A binder for this site on Brassica profilin, an actin-binding protein, faces a mixed chemical problem. The surface, built largely from helices and loops, sets aromatic and aliphatic side chains beside charged ones, so the binder must cover the greasy parts without stranding polar groups away from water. The binder here is a nanobody, and both chains are numbered sequentially, without antibody numbering.

Target: MSWQSYVDDHLMCDVEGNHLTAAAILGQDGSVWAQSAAFPQLKTEEINGITKDFEEPGFLAPTGLFLGGAKYMVIQGEPGAVIRGKKGPGGVTIKKTTQALVIGIYEEPMTGGQCNLVVERLGDYLIESDL

Starting nanobody: QVQLQESGGGLVQAGGSLRLSCAASGITLSDYFMAWYRQTPGKQRERIAIIAFDDTTRYVDSVKGRFTISRDDAKNTMYLQMNSLIPEDTAVYYCNLRMLRRDGVLEFWGRGTQVTVSS

In silico complex, binder last:
Amino acid sequence: MSWQSYVDDHLMCDVEGNHLTAAAILGQDGSVWAQSAAFPQLKTEEINGITKDFEEPGFLAPTGLFLGGAKYMVIQGEPGAVIRGKKGPGGVTIKKTTQALVIGIYEEPMTGGQCNLVVERLGDYLIESDL
Amino acid sequence: QVQLQESGGGLVQAGGSLRLSCAASGITLSDYFMAWYRQTPGKQRERIAIIAFDDTTRYVDSVKGRFTISRDDAKNTMYLQMNSLIPEDTAVYYCNLRMLRRDGVLEFWGRGTQVTVSS
């Protein structure tokens, strides 16, 4: 078993006929534990913005959430726990765990609800396991 | 049929050491997140140490620096090395395995082993 198998089997899995476009599990310092082939390389300032928003909810709302230079409009998340973003027909869910960030990026036909489901389920399991 | 068997518990004086073992049969331990829990009478079971696939470990503050979780994949066995024991460490210690499945969490528990630390 590996972190890559968690990305492949529990993030990139089928959800009602749909799949995430890209996914990753990162350490909260931005280190890559595992990622899908299409997951963008994140810049240091993008990681810092994410961690700052978890620390101070609402930090990203005025300026947007950036992943690999792509801008997402911040939408209703869960303060300190989940950041959600929207970009055209797609979006992103970022779930904070005890030691990690679980990230899923989706596009139509996958819905934001399906992305939330798969990302937050893995995130909740990791929290339950102190990871 | 899955079995988890703890061993290595017993009576020890404060300041002493014990090494607990959790031997598994019917499963491969390295497929699971592995943890040690302990329980004192009248309290909820407390997770005290975990070890992940990449040997990432996490400990509760009360045991950090004194306890070490480890595994030996060749023997399909998990360990808890307990040093500098104090009376507050007296508890039943359980090994625990968890795996995420699509329909929920698969979890196995050992029967527990008593550790008693006398002053």

Every structure and binding verdict below is a prediction from modelling, and none is measured. Each step mutates the current lead, the best nanobody so far, and is judged against it.

Is Leu100 to Phe, with Arg101 to Lys and Val105 to Ile, affinity-enhancing, affinity-reducing or neutral?

Prediction: Affinity-reducing. In CDR3, Leu100 touches target His10 and Tyr125, and Phe extends this to Tyr6, Arg121 and Leu122. Ile105 meets target Tyr125 as Val did, but Lys101 loses the backbone hydrogen bond to target Arg121. A looser loop may outweigh the added packing, though no mutation is isolated. The starting design remains the lead.

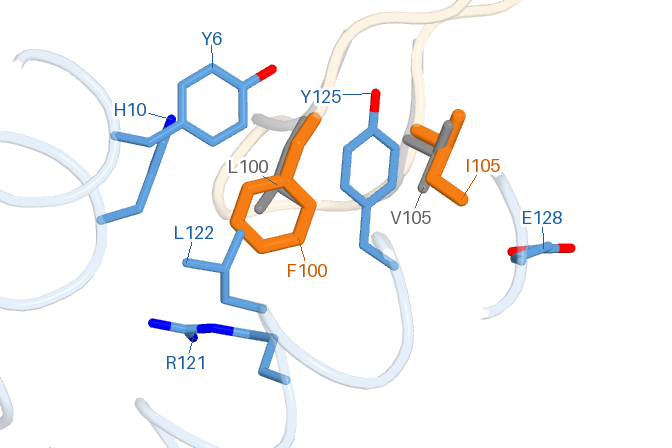
Leu100 to Phe and Val105 to Ile, old side chains gray and new ones orange, with target residues including Tyr6, His10 and Tyr125 in blue. Here and below, any dashes link polar atoms that lie close in one sampled model; some don't hold up in repeat predictions, and the text doesn't count them.

Are Phe53 to Ser and Arg98 to Lys, together, harmful or helpful to the complex?

Prediction: Very harmful. In the lead, Phe53 of CDR2 covers target Met1, Ser2, Trp3 and Tyr6, while Arg98 of CDR3 forms a salt bridge with target Glu128. The variant cannot be placed reliably, so its contacts are unknown. Losing the ring is a plausible cause, but both mutations are suspect and both are dropped.

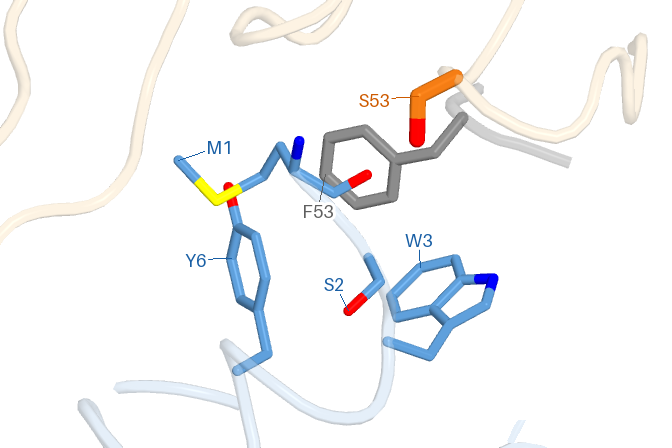
Phe53 to Ser, overlaid on the earlier design's pose, beside target Met1, Ser2, Trp3 and Tyr6.

Does Met99 to Asn leave the nanobody's affinity intact?

Prediction: Yes, affinity is about the same. This CDR3 residue still touches target Met1, and its new amide hydrogen-bonds to target Tyr6. Nearby, the backbone of binder Leu100 gains a bond to that tyrosine, while that of Arg98 loses one to target Tyr125. The exchanges may simply cancel, and the lead is unchanged.

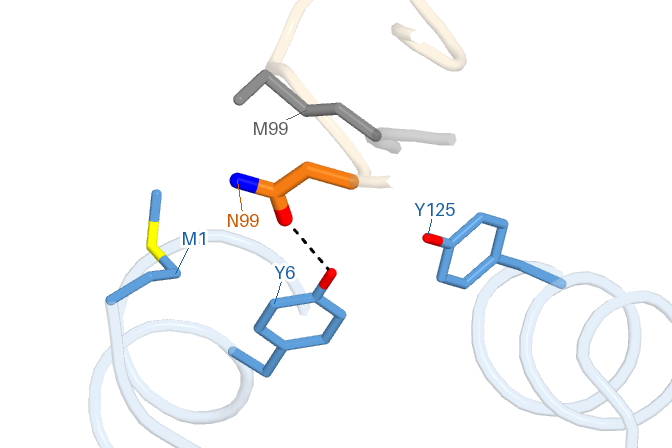
Met99 to Asn with target Met1, Tyr6 and Tyr125.

What verdict would you give Asp54 to Asn, Met99 to Asn and Leu100 to Phe together?

Prediction: Strongly favourable; binding goes up by a wide margin. Asn99 hydrogen-bonds to target Tyr6, and Phe100 spreads across target Tyr6, His10, Arg121, Leu122 and Tyr125, with backbone bonds to both tyrosines. In CDR2, Asn54 stays against target Trp3 but loses the hydrogen bond Asp made. Shedding a charge beside that ring could help, as could a better-seated CDR3. Asn99 alone was neutral, so the gain seems to need at least one of its companions. All three enter the current lead.

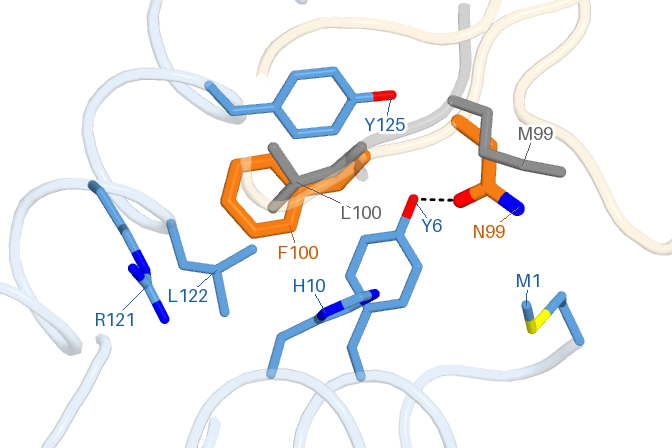
Leu100 to Phe and Met99 to Asn among target residues including Tyr6, His10 and Tyr125.

Does Arg58 to Asn leave binding intact?

Prediction: Yes, and it improves it. Arg58 in CDR2 rests against target Asp130 without forming a salt bridge. Asn keeps the contact and adds a hydrogen bond to that residue's backbone, so a short, well-placed amide appears more useful here than a long, flexible cation. Asn58 is carried forward.

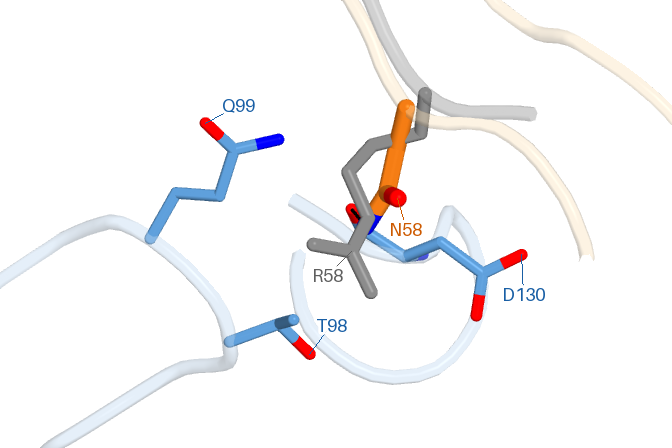
Arg58 to Asn near target Thr98, Gln99 and Asp130.

How would you categorise the effect on affinity of Phe53 to Leu with Asn99 to Gly?

Prediction: Sharply affinity-reducing. Leu53 reaches the same target residues as Phe, so the contacts alone reveal no defect there. Gly99 gives up the hydrogen bond and packing with target Tyr6 and only grazes Tyr125. A more flexible CDR3 or the missing ring at 53 could be responsible. The lead stands.

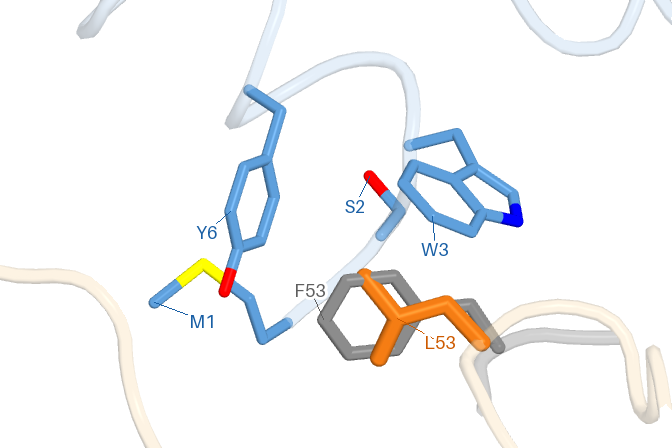
Phe53 to Leu against target Met1, Ser2, Trp3 and Tyr6.

Is Phe53 to Val harmful or helpful to the complex?

Prediction: Very harmful. Val still meets target Met1, Ser2 and Trp3, but misses Tyr6 and loses the backbone bond to Trp3. Binder Asn99 and Phe100 also shed contacts with target Tyr6. This lone mutation suggests that the ring helps seat both CDR2 and CDR3, and Phe53 stays.

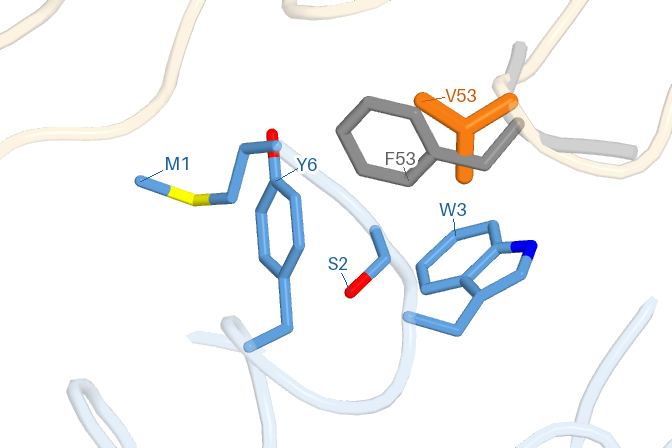
Phe53 to Val beside target Met1, Ser2, Trp3 and Tyr6.

Does Phe53 to Ile leave affinity intact?

Prediction: No, affinity drops steeply. Ile is larger than Val, yet it too loses target Tyr6 and the backbone bond to Trp3. A new hydrogen bond from binder Asn54 to target Trp3 does not compensate. Hydrophobicity alone seems insufficient, perhaps because a flat ring fits these aromatic neighbours better than a branched chain. The lead is kept.

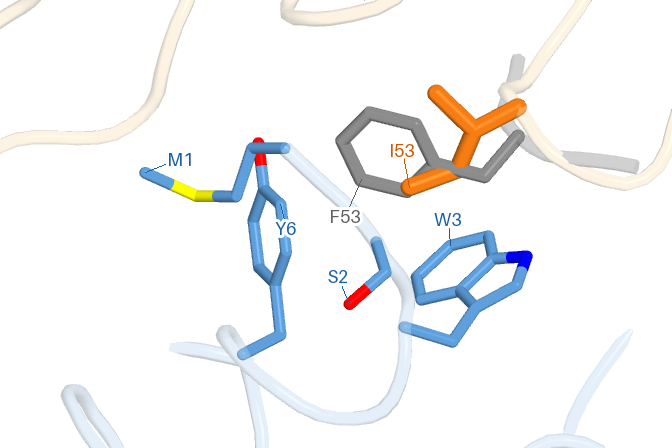
Phe53 to Ile with target Met1, Ser2, Trp3 and Tyr6.

What verdict would you give Phe33 to Ile with Phe100 to Leu?

Prediction: Neutral; binding is roughly flat. In CDR1, Phe33 touches target Trp3, Tyr6, Tyr125, Leu126, Ser129 and Leu131, of which Ile retains only Tyr6 and Leu131. Leu100 lets go of target Arg121 and Leu122 but has backbone bonds to Tyr6 and His10. New contacts from binder Asn54 and Thr56, to target Trp33 and Gln99 respectively, may offset the losses. Neither ring looks indispensable, although the lead keeps both.

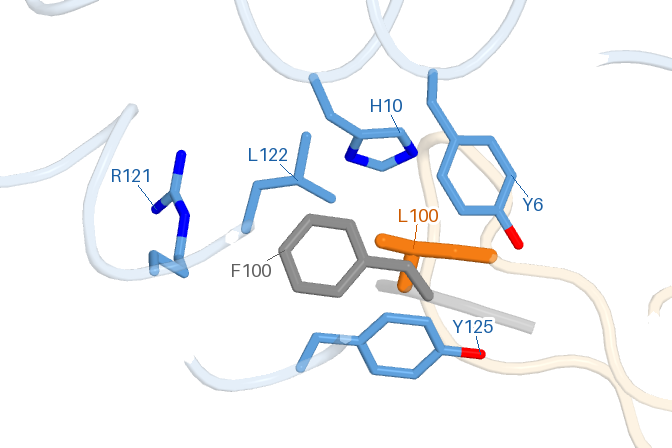
Phe100 to Leu among target Tyr6, His10, Arg121, Leu122 and Tyr125.

Does Asp103 to Ser leave binding intact?

Prediction: Yes, essentially untouched. Neither side chain at this CDR3 position makes lasting contact with profilin, which probably explains why the charge matters little. Binder Asn99 loses some packing against target Tyr6 at no evident cost. The mutation is not adopted.

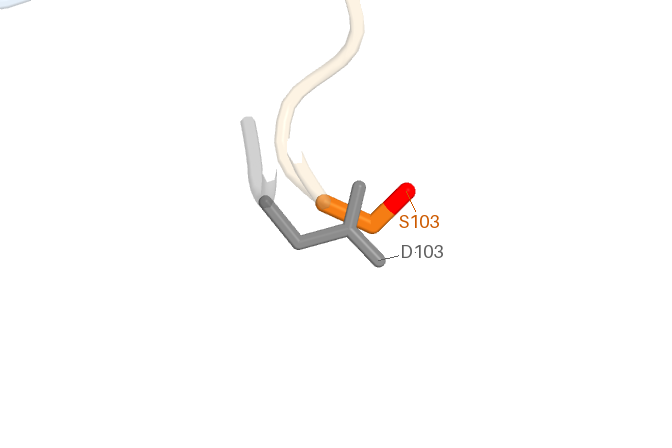
Asp103 to Ser, with no target residue near enough to be drawn.

Is the combination of Asp31 to Trp, Phe53 to Ile and Thr56 to Ile affinity-enhancing, affinity-reducing or neutral?

Prediction: Strongly affinity-reducing. Trp31 in CDR1 still touches target Met1 but forfeits the hydrogen bond to its backbone. Ile56 in CDR2 adds target Trp3 to its existing contact with Trp33. Ile53 now retains the contacts of Phe, Tyr6 included, so reaching that tyrosine is apparently not enough. Given its result alone, Ile53 is the likeliest culprit. None of the three is kept.

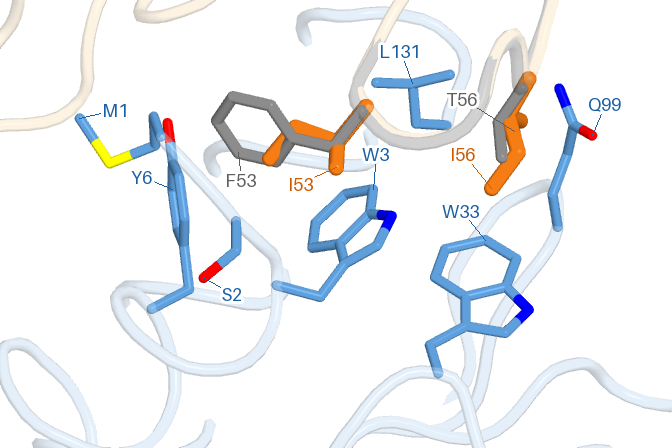
Phe53 to Ile and Thr56 to Ile near target residues including Trp3, Tyr6 and Trp33.

Are Phe53 to Ser, Arg98 to Ser and Arg102 to Asp collectively harmful or helpful?

Prediction: Harmful. Ser53 only brushes target Met1, Ser2 and Trp3, and Ser98 loses the salt bridge to target Glu128 and the hydrogen bond to Ser129. In CDR3, Asp102 turns a like-charge encounter with target Arg121 into a salt bridge. That might explain why the fall is milder than with other replacements of Phe53, but its effect is not isolated. The lead holds.

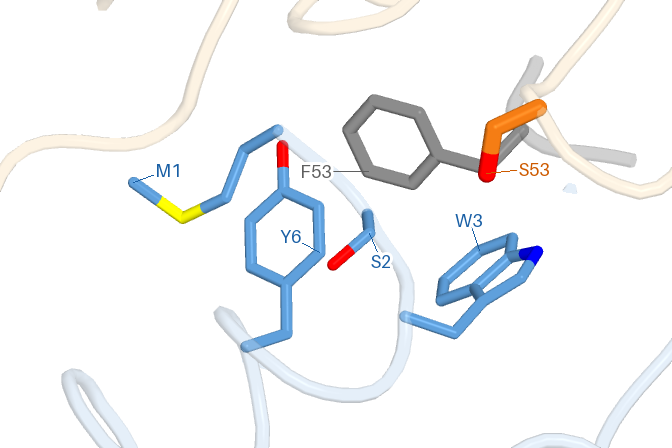
Phe53 to Ser near target Met1, Ser2, Trp3 and Tyr6.

Do Ser30 to Met and Phe33 to Leu leave affinity intact?

Prediction: Yes, affinity is roughly intact. Position 30 in CDR1 only skims target Met1 with either side chain. Leu33 keeps just Tyr125 and Leu131 of its target partners, while binder Asn54 and Thr56 again pick up contacts. Phe, Ile and Leu all reach target Leu131, hinting that a hydrophobic contact there may suffice. The lead does not change.

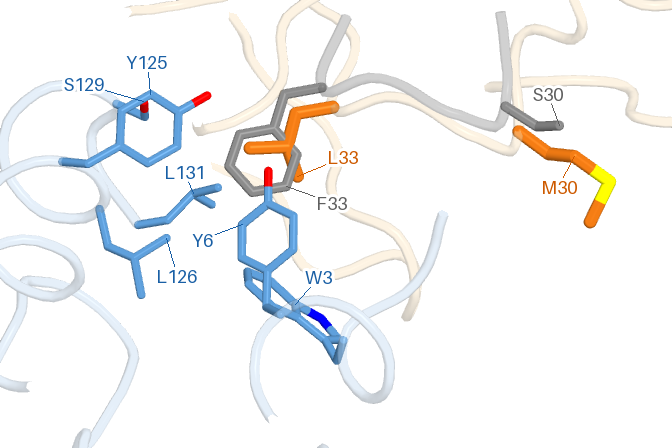
Phe33 to Leu and Ser30 to Met, with target residues including Tyr125 and Leu131.

What verdict would you give Arg98 to Ile with Arg102 to Lys?

Prediction: Unfavourable; binding goes down. Ile98 abandons the bonds to target Glu128 and Ser129 and finds no stable contact in return. Lys102 leaves target Arg121 and lies only lightly against His10, Cys13 and Asp14. The cost plausibly comes from giving up contacts with little to replace them, at either position. Both mutations are discarded.

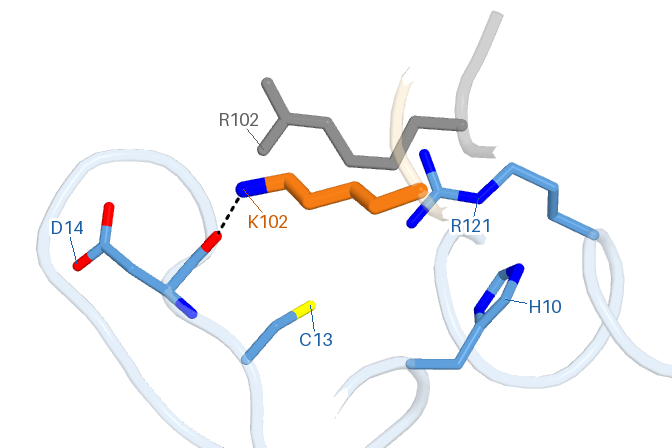
Arg102 to Lys near target His10, Cys13, Asp14 and Arg121.

Do Thr57 to Asn and Arg98 to Phe leave binding intact?

Prediction: Yes, and they improve it. Phe98 also loses the salt bridge to target Glu128 but, unlike Ile, settles against Ser129. In CDR2, Asn57 gives up a backbone bond to target Gln99, while binder Thr56 gains contact with that residue and Asn54 engages target Trp3 and Trp33 more fully. A ring may cover this spot without the cost of desolvating a charge, though the credit cannot be divided. Both mutations join the lead.

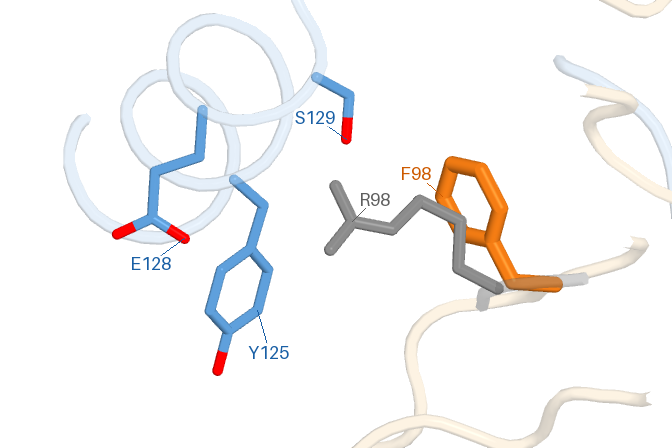
Arg98 to Phe beside target Tyr125, Glu128 and Ser129.

This last lead is the best design overall. It carries Asn at 54, 57, 58 and 99 and Phe at 98 and 100, has a confidently modelled interface, and is predicted to bind far better than the start.

Final nanobody: QVQLQESGGGLVQAGGSLRLSCAASGITLSDYFMAWYRQTPGKQRERIAIIAFNDTNNYVDSVKGRFTISRDDAKNTMYLQMNSLIPEDTAVYYCNLFNFRRDGVLEFWGRGTQVTVSS

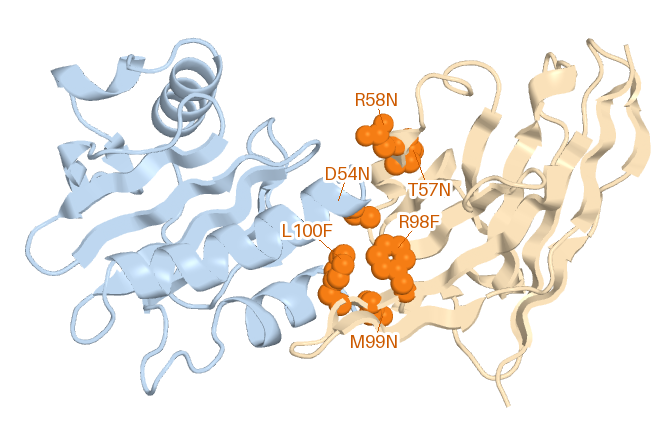
The whole final complex, target pale blue and binder pale orange, with side chains that differ from the start as orange spheres.

For this target, the predictions favor above all keeping Phe at binder position 53, over profilin's Met1, Ser2, Trp3 and Tyr6. Every design with Ser, Val, Ile or Leu there is predicted to bind worse. They also favor a hydrophobic side chain at binder 100, between target Tyr6 and Tyr125, and another at 33, against target Leu131. Both positions appear to accept aliphatic residues as well as Phe.

Around that core, the predictions favor small neutral amides: binder Asn58 at the backbone of target Asp130 and, as part of a group, Asn54 at target Trp3 and Asn99 at target Tyr6. Framework Arg47 keeps its salt bridge with target Asp130 but is never varied. The bridge to target Glu128 seems dispensable with binder Phe98 and Asn57, whereas Lys, Ser or Ile at 98 and Gly at 99 appear only in designs predicted to be weaker and are best avoided. Binder positions 30 and 103 lie at or beyond the edge of the interface, and the changes tried there bring no predicted gain.